The target, a PBP family phospholipid-binding protein from Pseudomonadota: MAKAQEFEGFGCSGGNLSPQLSWSGAPKGTEAFAVFAYDPDAPTGSGWWHWQLINIPKEVTTLPTGAGDPGKNLAPAGSFSNRNDYGAVGFGGACPPAGHGPHRYQFTVYALSKKLELPEGASGALAGYMVKAHALGSSTIEALYKKD

The starting design, a 94-residue minibinder: HHGEEFVLLMAVPTKKGLLIFVDDEEVSLHLKKAFEKRYGIKAEVRQDKRHPNIFHLIINGRSARQAAELRARRPEIVEFLARETAALRRRLAQ

Computed backbone of the complex, before any changes:
């Protein structure tokens, strides 16, 4: 990951831009996609959900840089984003503690058998549970990021 | 063989150019060859140490100017790589 994907806030001064993502080869029966970003190394006892974008239309196979910023209006029509663990809707970038070493940032696309609705105020864990319960397949990319 | 047709590509700009993440070795090697043929720029593939199914397609410019050109062309390059991935997957599914 790069400075562009670092969070702006909590002592971090990055660009807060979600990376460009592309996928192909979705299983038969796919009706929608979800894209998650997760740090399992965050010292919270439960990791850190950086992004949960859900109900990406089945004909969409790419997200541009910055799609996770609601203010840029780049997310596909019909998709919605759960609140991330910074408490905001959309993508919140990497902000590992300085000197902690590299954290893993896992970006996953899920192929969903149907579009989903989340309860009001759903946690990142609940959203994860619901997405995985309807996933026909998934693919994960892992990137490292550290602050010195 | 089968079951691994679903592939995610992530593209991140770097100081030297571009880094593309791929979750399949065969796809990563195909993309290296296709990119080099299409763009005339050398690329490397490396397996991630911590995640054996993740491969890095590393595209470094020979100069700061070429690195900036690669970053600026990122949308075009990723679109090309996504099409190449889909084409490979169709051939393997036969």
């Amino acid at each position: 990951m790069a400075k562009a994907q670092e969070f702006e806030g909590f002592g971090c001064s990055g660009g807060n831009l979600s990376p460009q993502l592309s996928w192909s080869g979705a299983p038969k029966g796919t009706e929608a996609f979800a894209v998650f970003a997760y740090d399992p190394d965050a010292p919270t006892g439960s990791g850190w959900w950086h992004w949960q974008l859900i109900n990406i239309p089945k004909e969409v196979t790419t997200l541009p840089t910055g799609a996770g910023d609601p203010g840029k209006n780049l997310a596909p029509a019909g998709s919605f984003s759960n609140r991330n663990d910074y408490g905001a809707v959309g993508f919140g970038g990497a902000c590992p503690p300085a000197g902690h070493g590299p954290h893993r940032y896992q970006f996953t696309v899920y192929a969903l058998s149907k579009k989903l609705e989340l309860p009001e105020g759903a946690s990142g864990a609940l959203a994860g549970y619901m997405v995985k319960a309807h996933a026909l397949g998934s693919s994960t990319i892992e990137a490292l990021y550290k602050k010195d | 063989h089968h079951g691994e047709e679903f592939v995610l590509l992530m593209a991140v700009p770097t100081k030297k150019g571009l880094l593309i993440f791929v979750d399949d070795e065969e796809v990563s090697l195909h993309l290296k060859k296709a990119f080099e043929k299409r763009y005339g720029i050398k690329a490397e593939v490396r397996q991630d140490k911590r995640h054996p199914n993740i491969f890095h397609l590393i595209i470094n410019g020979r100069s700061a100017r070429q690195a900036a050109e690669l970053r600026a062309r990122r949308p075009e390059i990723v679109e090309f790589l996504a099409r190449e991935t889909a084409a490979l997957r169709r051939r393997l599914a036969q």

The binder's first strand pairs backbone to backbone with target Q20, S22 and S24. Binder F6, L8 and M10 point into a largely hydrophobic surface that includes target L21, W23, F107, V109 and I141, while a second strand, loops and a helix flank the site. All structures and binding effects described here are computed predictions, not measurements. Each variant is compared with the working design, the best so far.

## Variant 1

Problem: Is E5K/L9I expected to keep, gain or lose binding?

Solution: It likely keeps it, and the working design stands. Binder position 5 only grazes target S24 and G25 with either charge. Binder I9 gives up leucine's packing against target S22 but retains the backbone hydrogen bond that pairs the strands.

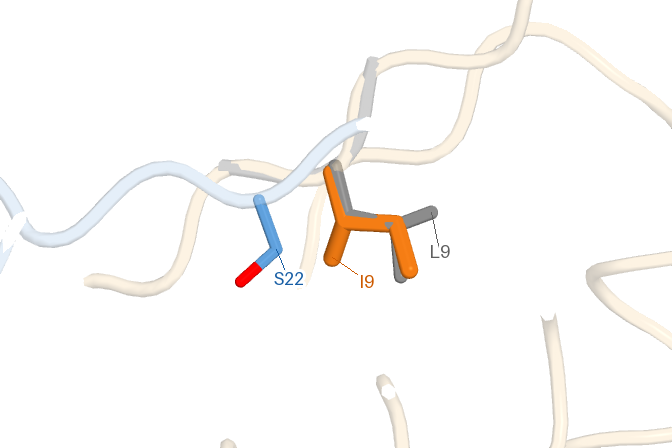
L9I beside target S22, with the old side chain gray, the new one orange and target residues blue. Throughout, dashed lines are the polar contacts of just the one model drawn; the text follows the consensus of the predictions, so the two can differ.

## Variant 2

Problem: Does F6Y hurt predicted binding?

Solution: Yes, severely. Binder F6 reaches from a loop into a pocket lined by target W23, P27, F33, V109 and A111. With tyrosine, the binder cannot be placed reliably. The pocket probably has no room or polar partner for the added hydroxyl.

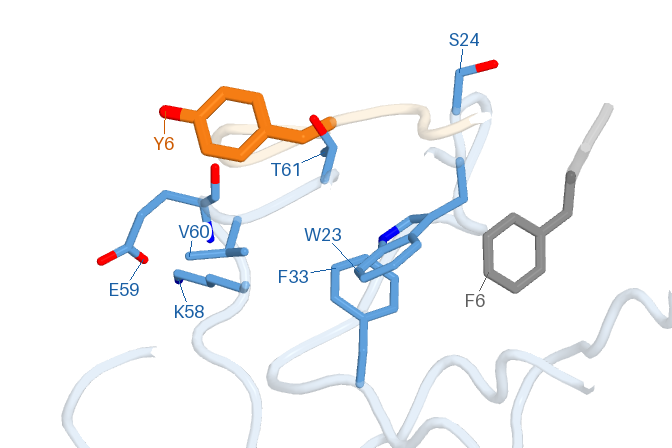
F6Y laid onto the earlier pose, with target W23, S24, F33 and K58 to T61.

## Variant 3

Problem: Is F6A/M10Q predicted to bind less well than the working design?

Solution: Yes, far less well, with no dependable model of the complex. Alanine removes the ring from the pocket, and glutamine puts a polar amide where binder M10 lay against target P19, L21, F107 and I141. Either loss of hydrophobic packing could be responsible.

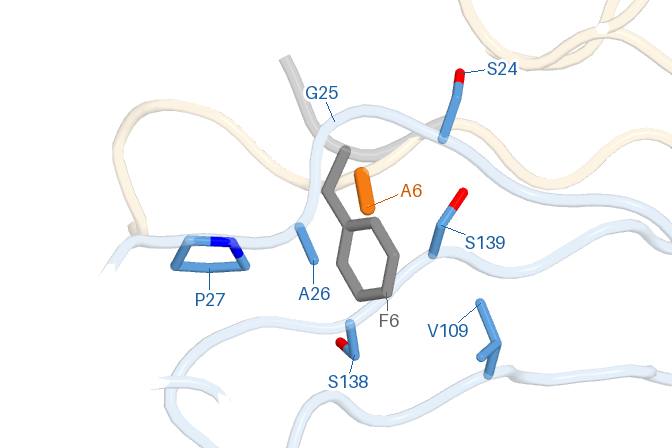
F6A laid onto the earlier pose, with target S24 to P27, V109, S138 and S139.

## Variant 4

Problem: Rate the predicted effect of L9Y/V12G/A86Y on binding.

Solution: Very harmful, most likely. Binder L9 pairs with target S22, while binder V12 and A86 only skim the surface. No trustworthy pose emerges to show the new contacts. Glycine may loosen the strand, or the tyrosines may crowd their neighbours.

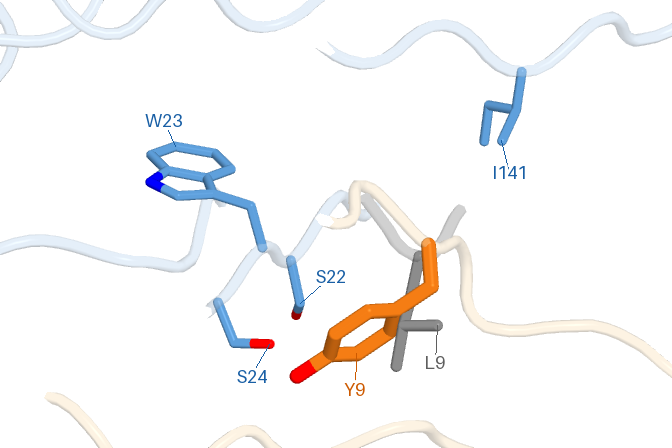
L9Y with target S22, W23, S24 and I141.

## Variant 5

Problem: Rank A11H/D23L against the working design: which is predicted to bind more strongly?

Solution: The working design, by far. Binder A11 pairs with the backbone of target Q20, and binder loop residue D23 hydrogen-bonds to target S139. Histidine adds bulk and leucine's side chain cannot hydrogen-bond, but the variant's placement is too uncertain to show which matters.

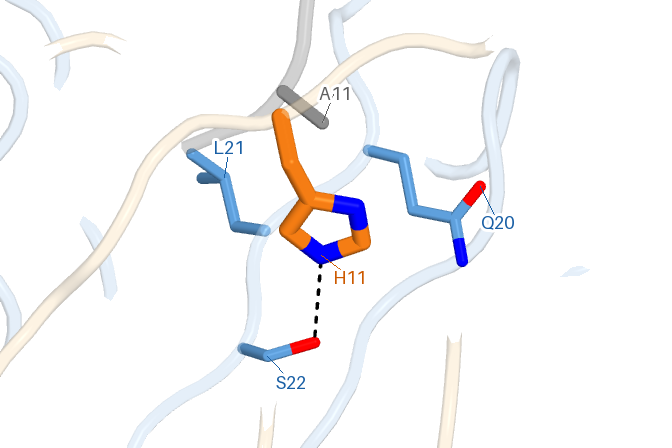
A11H with target Q20, L21 and S22.

## Variant 6

Problem: Summarise the expected binding consequence of F6N/P75T.

Solution: Greatly reduced binding, and no well-defined pose. Binder P75, on the second helix, hardly meets target Q20. Suspicion therefore falls on the small, polar asparagine replacing the pocket's phenylalanine, although the edits are not separated.

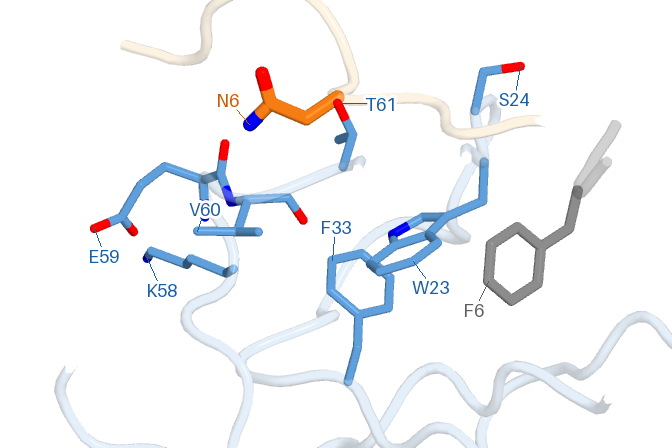
F6N laid onto the earlier pose, with target W23, S24, F33 and K58 to T61.

## Variant 7

Problem: Should we expect E4H to keep, gain or lose binding?

Solution: A large gain is predicted, and this becomes the working design. Neither residue at this binder loop position holds a steady contact with the target. Elsewhere, binder L8 picks up target T140, binder P13 meets target A2, and binder F6 loses target Y110. Removing a negative charge may help, but the contacts do not clearly explain so large an effect.

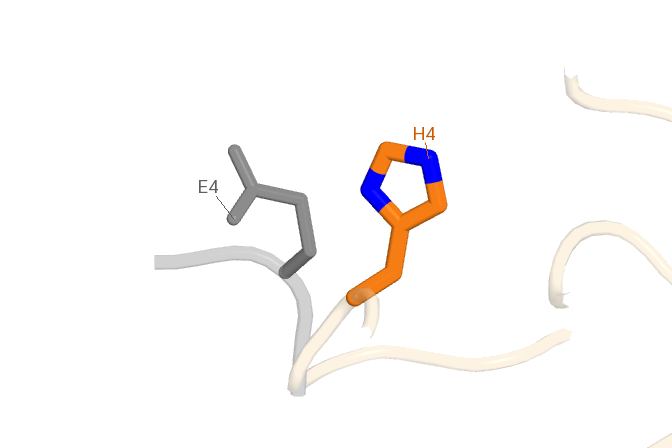
E4H, with no target residue near enough to draw.

## Variant 8

Problem: Does F21A hurt modelled binding?

Solution: Yes, badly. On the binder's second strand, F21 covers target I141 and A143, whereas alanine reaches only I141. The backbone bond from binder A11 to target Q20 also disappears, suggesting that the ring both buries hydrophobic surface and steadies the strand pairing.

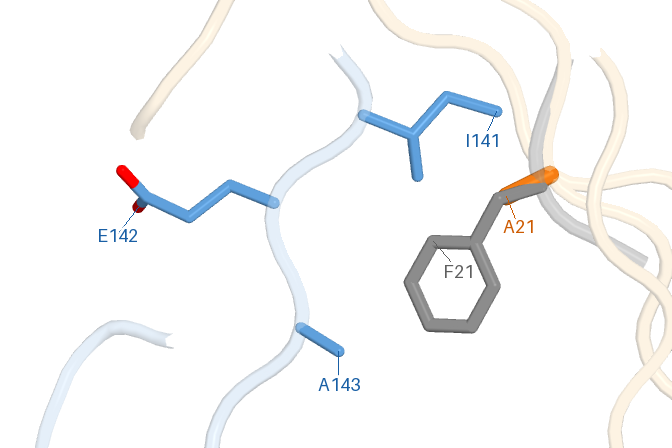
F21A with target I141, E142 and A143.

## Variant 9

Problem: Is R89L expected to bind less well than the working design?

Solution: No, it is predicted to bind far better, and it is carried forward. On the binder's second helix, R89 merely brushes target S24, while leucine settles against it. Binder R74 also gains hydrogen bonding to target Q20. A compact, uncharged side chain is probably easier to bury beside the paired strands.

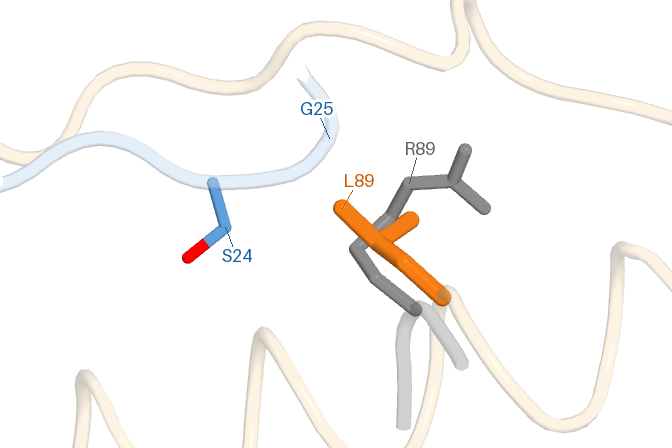
R89L with target S24 and G25.

## Variant 10

Problem: Rate V7N/M10V/F21V as a change to predicted binding.

Solution: Strongly harmful, most likely. Binder N7 keeps the backbone bond to target S24. Both valines touch target I141, but binder position 10 loses target P19, L21 and F107, and position 21 loses target A143. The backbone pairing with target Q20 also changes. Valine seems too short for these surfaces, though no edit is tested alone.

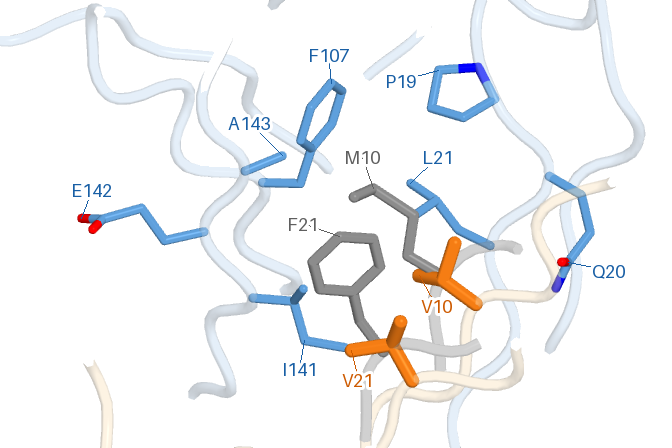
M10V/F21V with target P19 to L21, F107 and I141 to A143.

## Variant 11

Problem: Which is predicted to bind more strongly, L8F or the working design?

Solution: Neither; they look equivalent, so the edit is set aside. On the binder's first strand, phenylalanine adds packing with target F107 and T108, but the backbone hydrogen bond to target S139 goes. The two changes may offset each other.

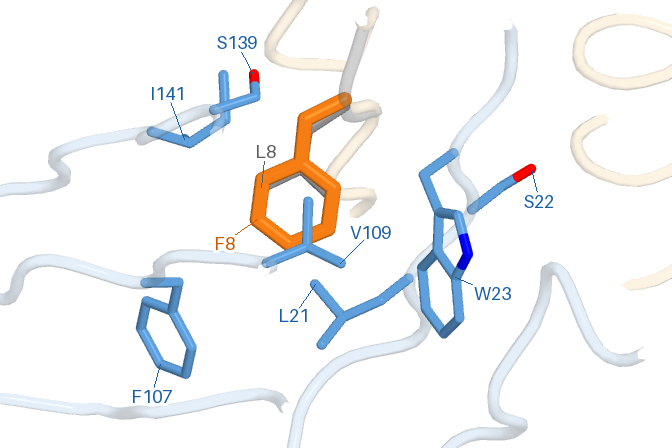
L8F with target L21, W23, F107, V109, S139 and I141.

## Variant 12

Problem: Summarise the predicted consequence of E5R/D23T.

Solution: Enhanced binding is expected, and both edits join the working design. Binder T23, like aspartate, hydrogen-bonds to target S139 and rests on I141. Binder R5 stays at the fringe of target S24 and G25, while binder H4 now reaches target P27. Shedding negative charge may help, but the edited residues' own contacts do not explain the gain.

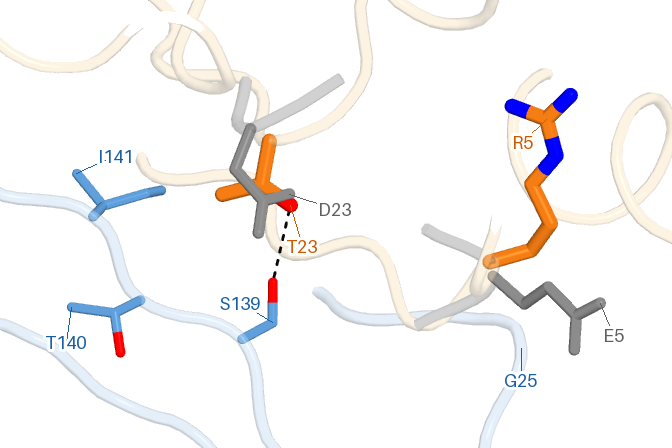
E5R/D23T with target G25, S139, T140 and I141.

## Variant 13

Problem: Is L8F/V12L/R74M expected to keep, gain or lose binding?

Solution: It is predicted to gain, and all three edits are retained. Binder F8 again trades the bond to target S139 for wider packing. Binder L12 lies against target M1 and P19, where valine scarcely reached the surface. Binder M74 gives up arginine's hydrogen bonds to target Q20 and T65. Since L8F alone was neutral, leucine's longer reach is a plausible cause, but R74M may contribute.

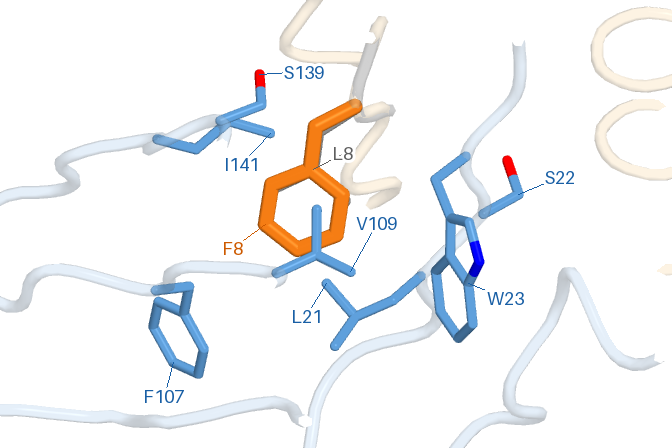
L8F in this variant, with target L21, W23, F107, V109, S139 and I141.

## Variant 14

Problem: Does L12F hurt predicted binding?

Solution: No, it is essentially unchanged, and L12 stays. The ring keeps target M1 and P19 and adds Q5, while binder F6 slips from target G25 and binder F21 from target A143. Bulk beyond leucine apparently brings no net benefit.

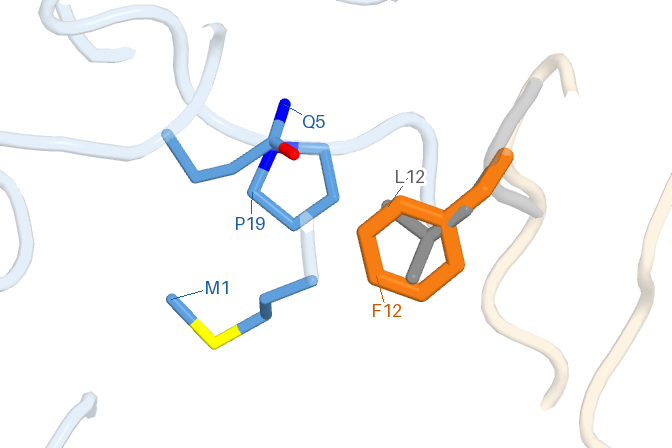
L12F with target M1, Q5 and P19.

## Variant 15

Problem: Is F8L/H51N modelled to bind less well than the working design?

Solution: No, about as well, and neither edit is adopted. Binder L8 recovers the backbone bond to target S139 and releases F107 and T108. In a binder loop, N51 packs and hydrogen-bonds with target E142 as histidine did, consistent with both being hydrogen-bond donors.

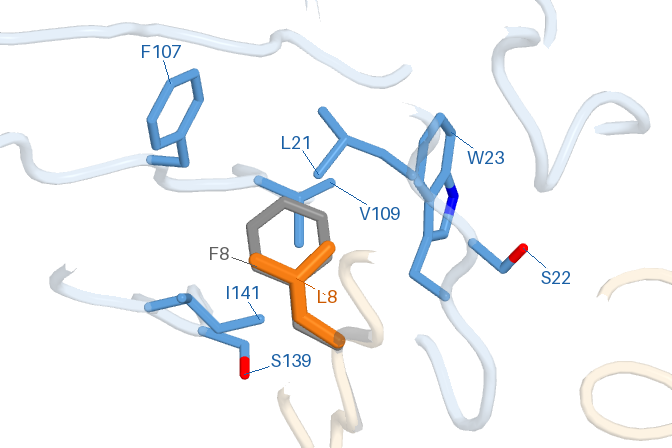
F8L with target L21, W23, F107, V109, S139 and I141.

## Variant 16

Problem: Rate the expected effect of L9S on binding.

Solution: Neutral, most likely, so L9 remains. Binder S9 preserves the bond to target S22, which runs between backbones and so appears not to need leucine. Contacts elsewhere with target G25 and A143 lapse without evident cost.

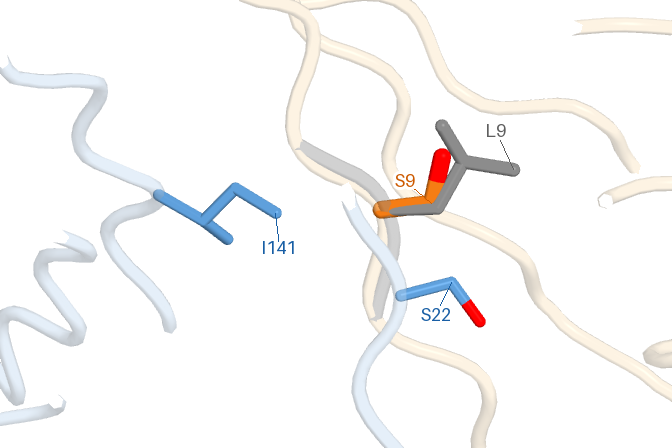
L9S with target S22 and I141.

## The design and its site

The best design is variant 13, predicted to bind far better than the start. It carries E4H/E5R/L8F/V12L/D23T/R74M/R89L.

Its sequence: HHGHRFVFLMALPTKKGLLIFVTDEEVSLHLKKAFEKRYGIKAEVRQDKRHPNIFHLIINGRSARQAAELRARMPEIVEFLARETAALLRRLAQ

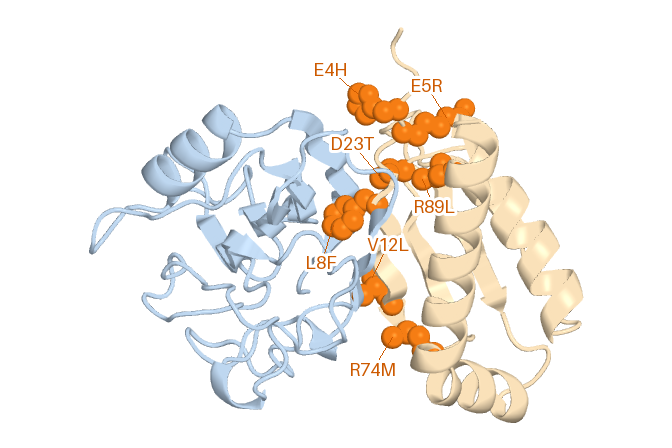
The final complex, with the target pale blue, the binder pale orange and side chains that differ from the start as orange spheres.

The predictions favor a binder strand whose backbone, at positions 7, 9 and 11, pairs with target S24, S22 and Q20, supported by hydrophobic side chains. These are phenylalanine at binder position 6 for the pocket, leucine or phenylalanine at 8, a long side chain such as methionine at 10, and phenylalanine at 21 over target I141 and A143. Binder position 9 accepts leucine, isoleucine or serine.

Around that core, they favor leucine over arginine at binder position 89, histidine over glutamate at 4, and leucine or phenylalanine at 12. The best design also offers hydrogen-bond partners to target S139 and E142. The clearest things to avoid are adding a hydroxyl to binder F6 and trimming F21. Small or polar replacements for F6 and M10 also look costly, though that evidence comes only from combined edits.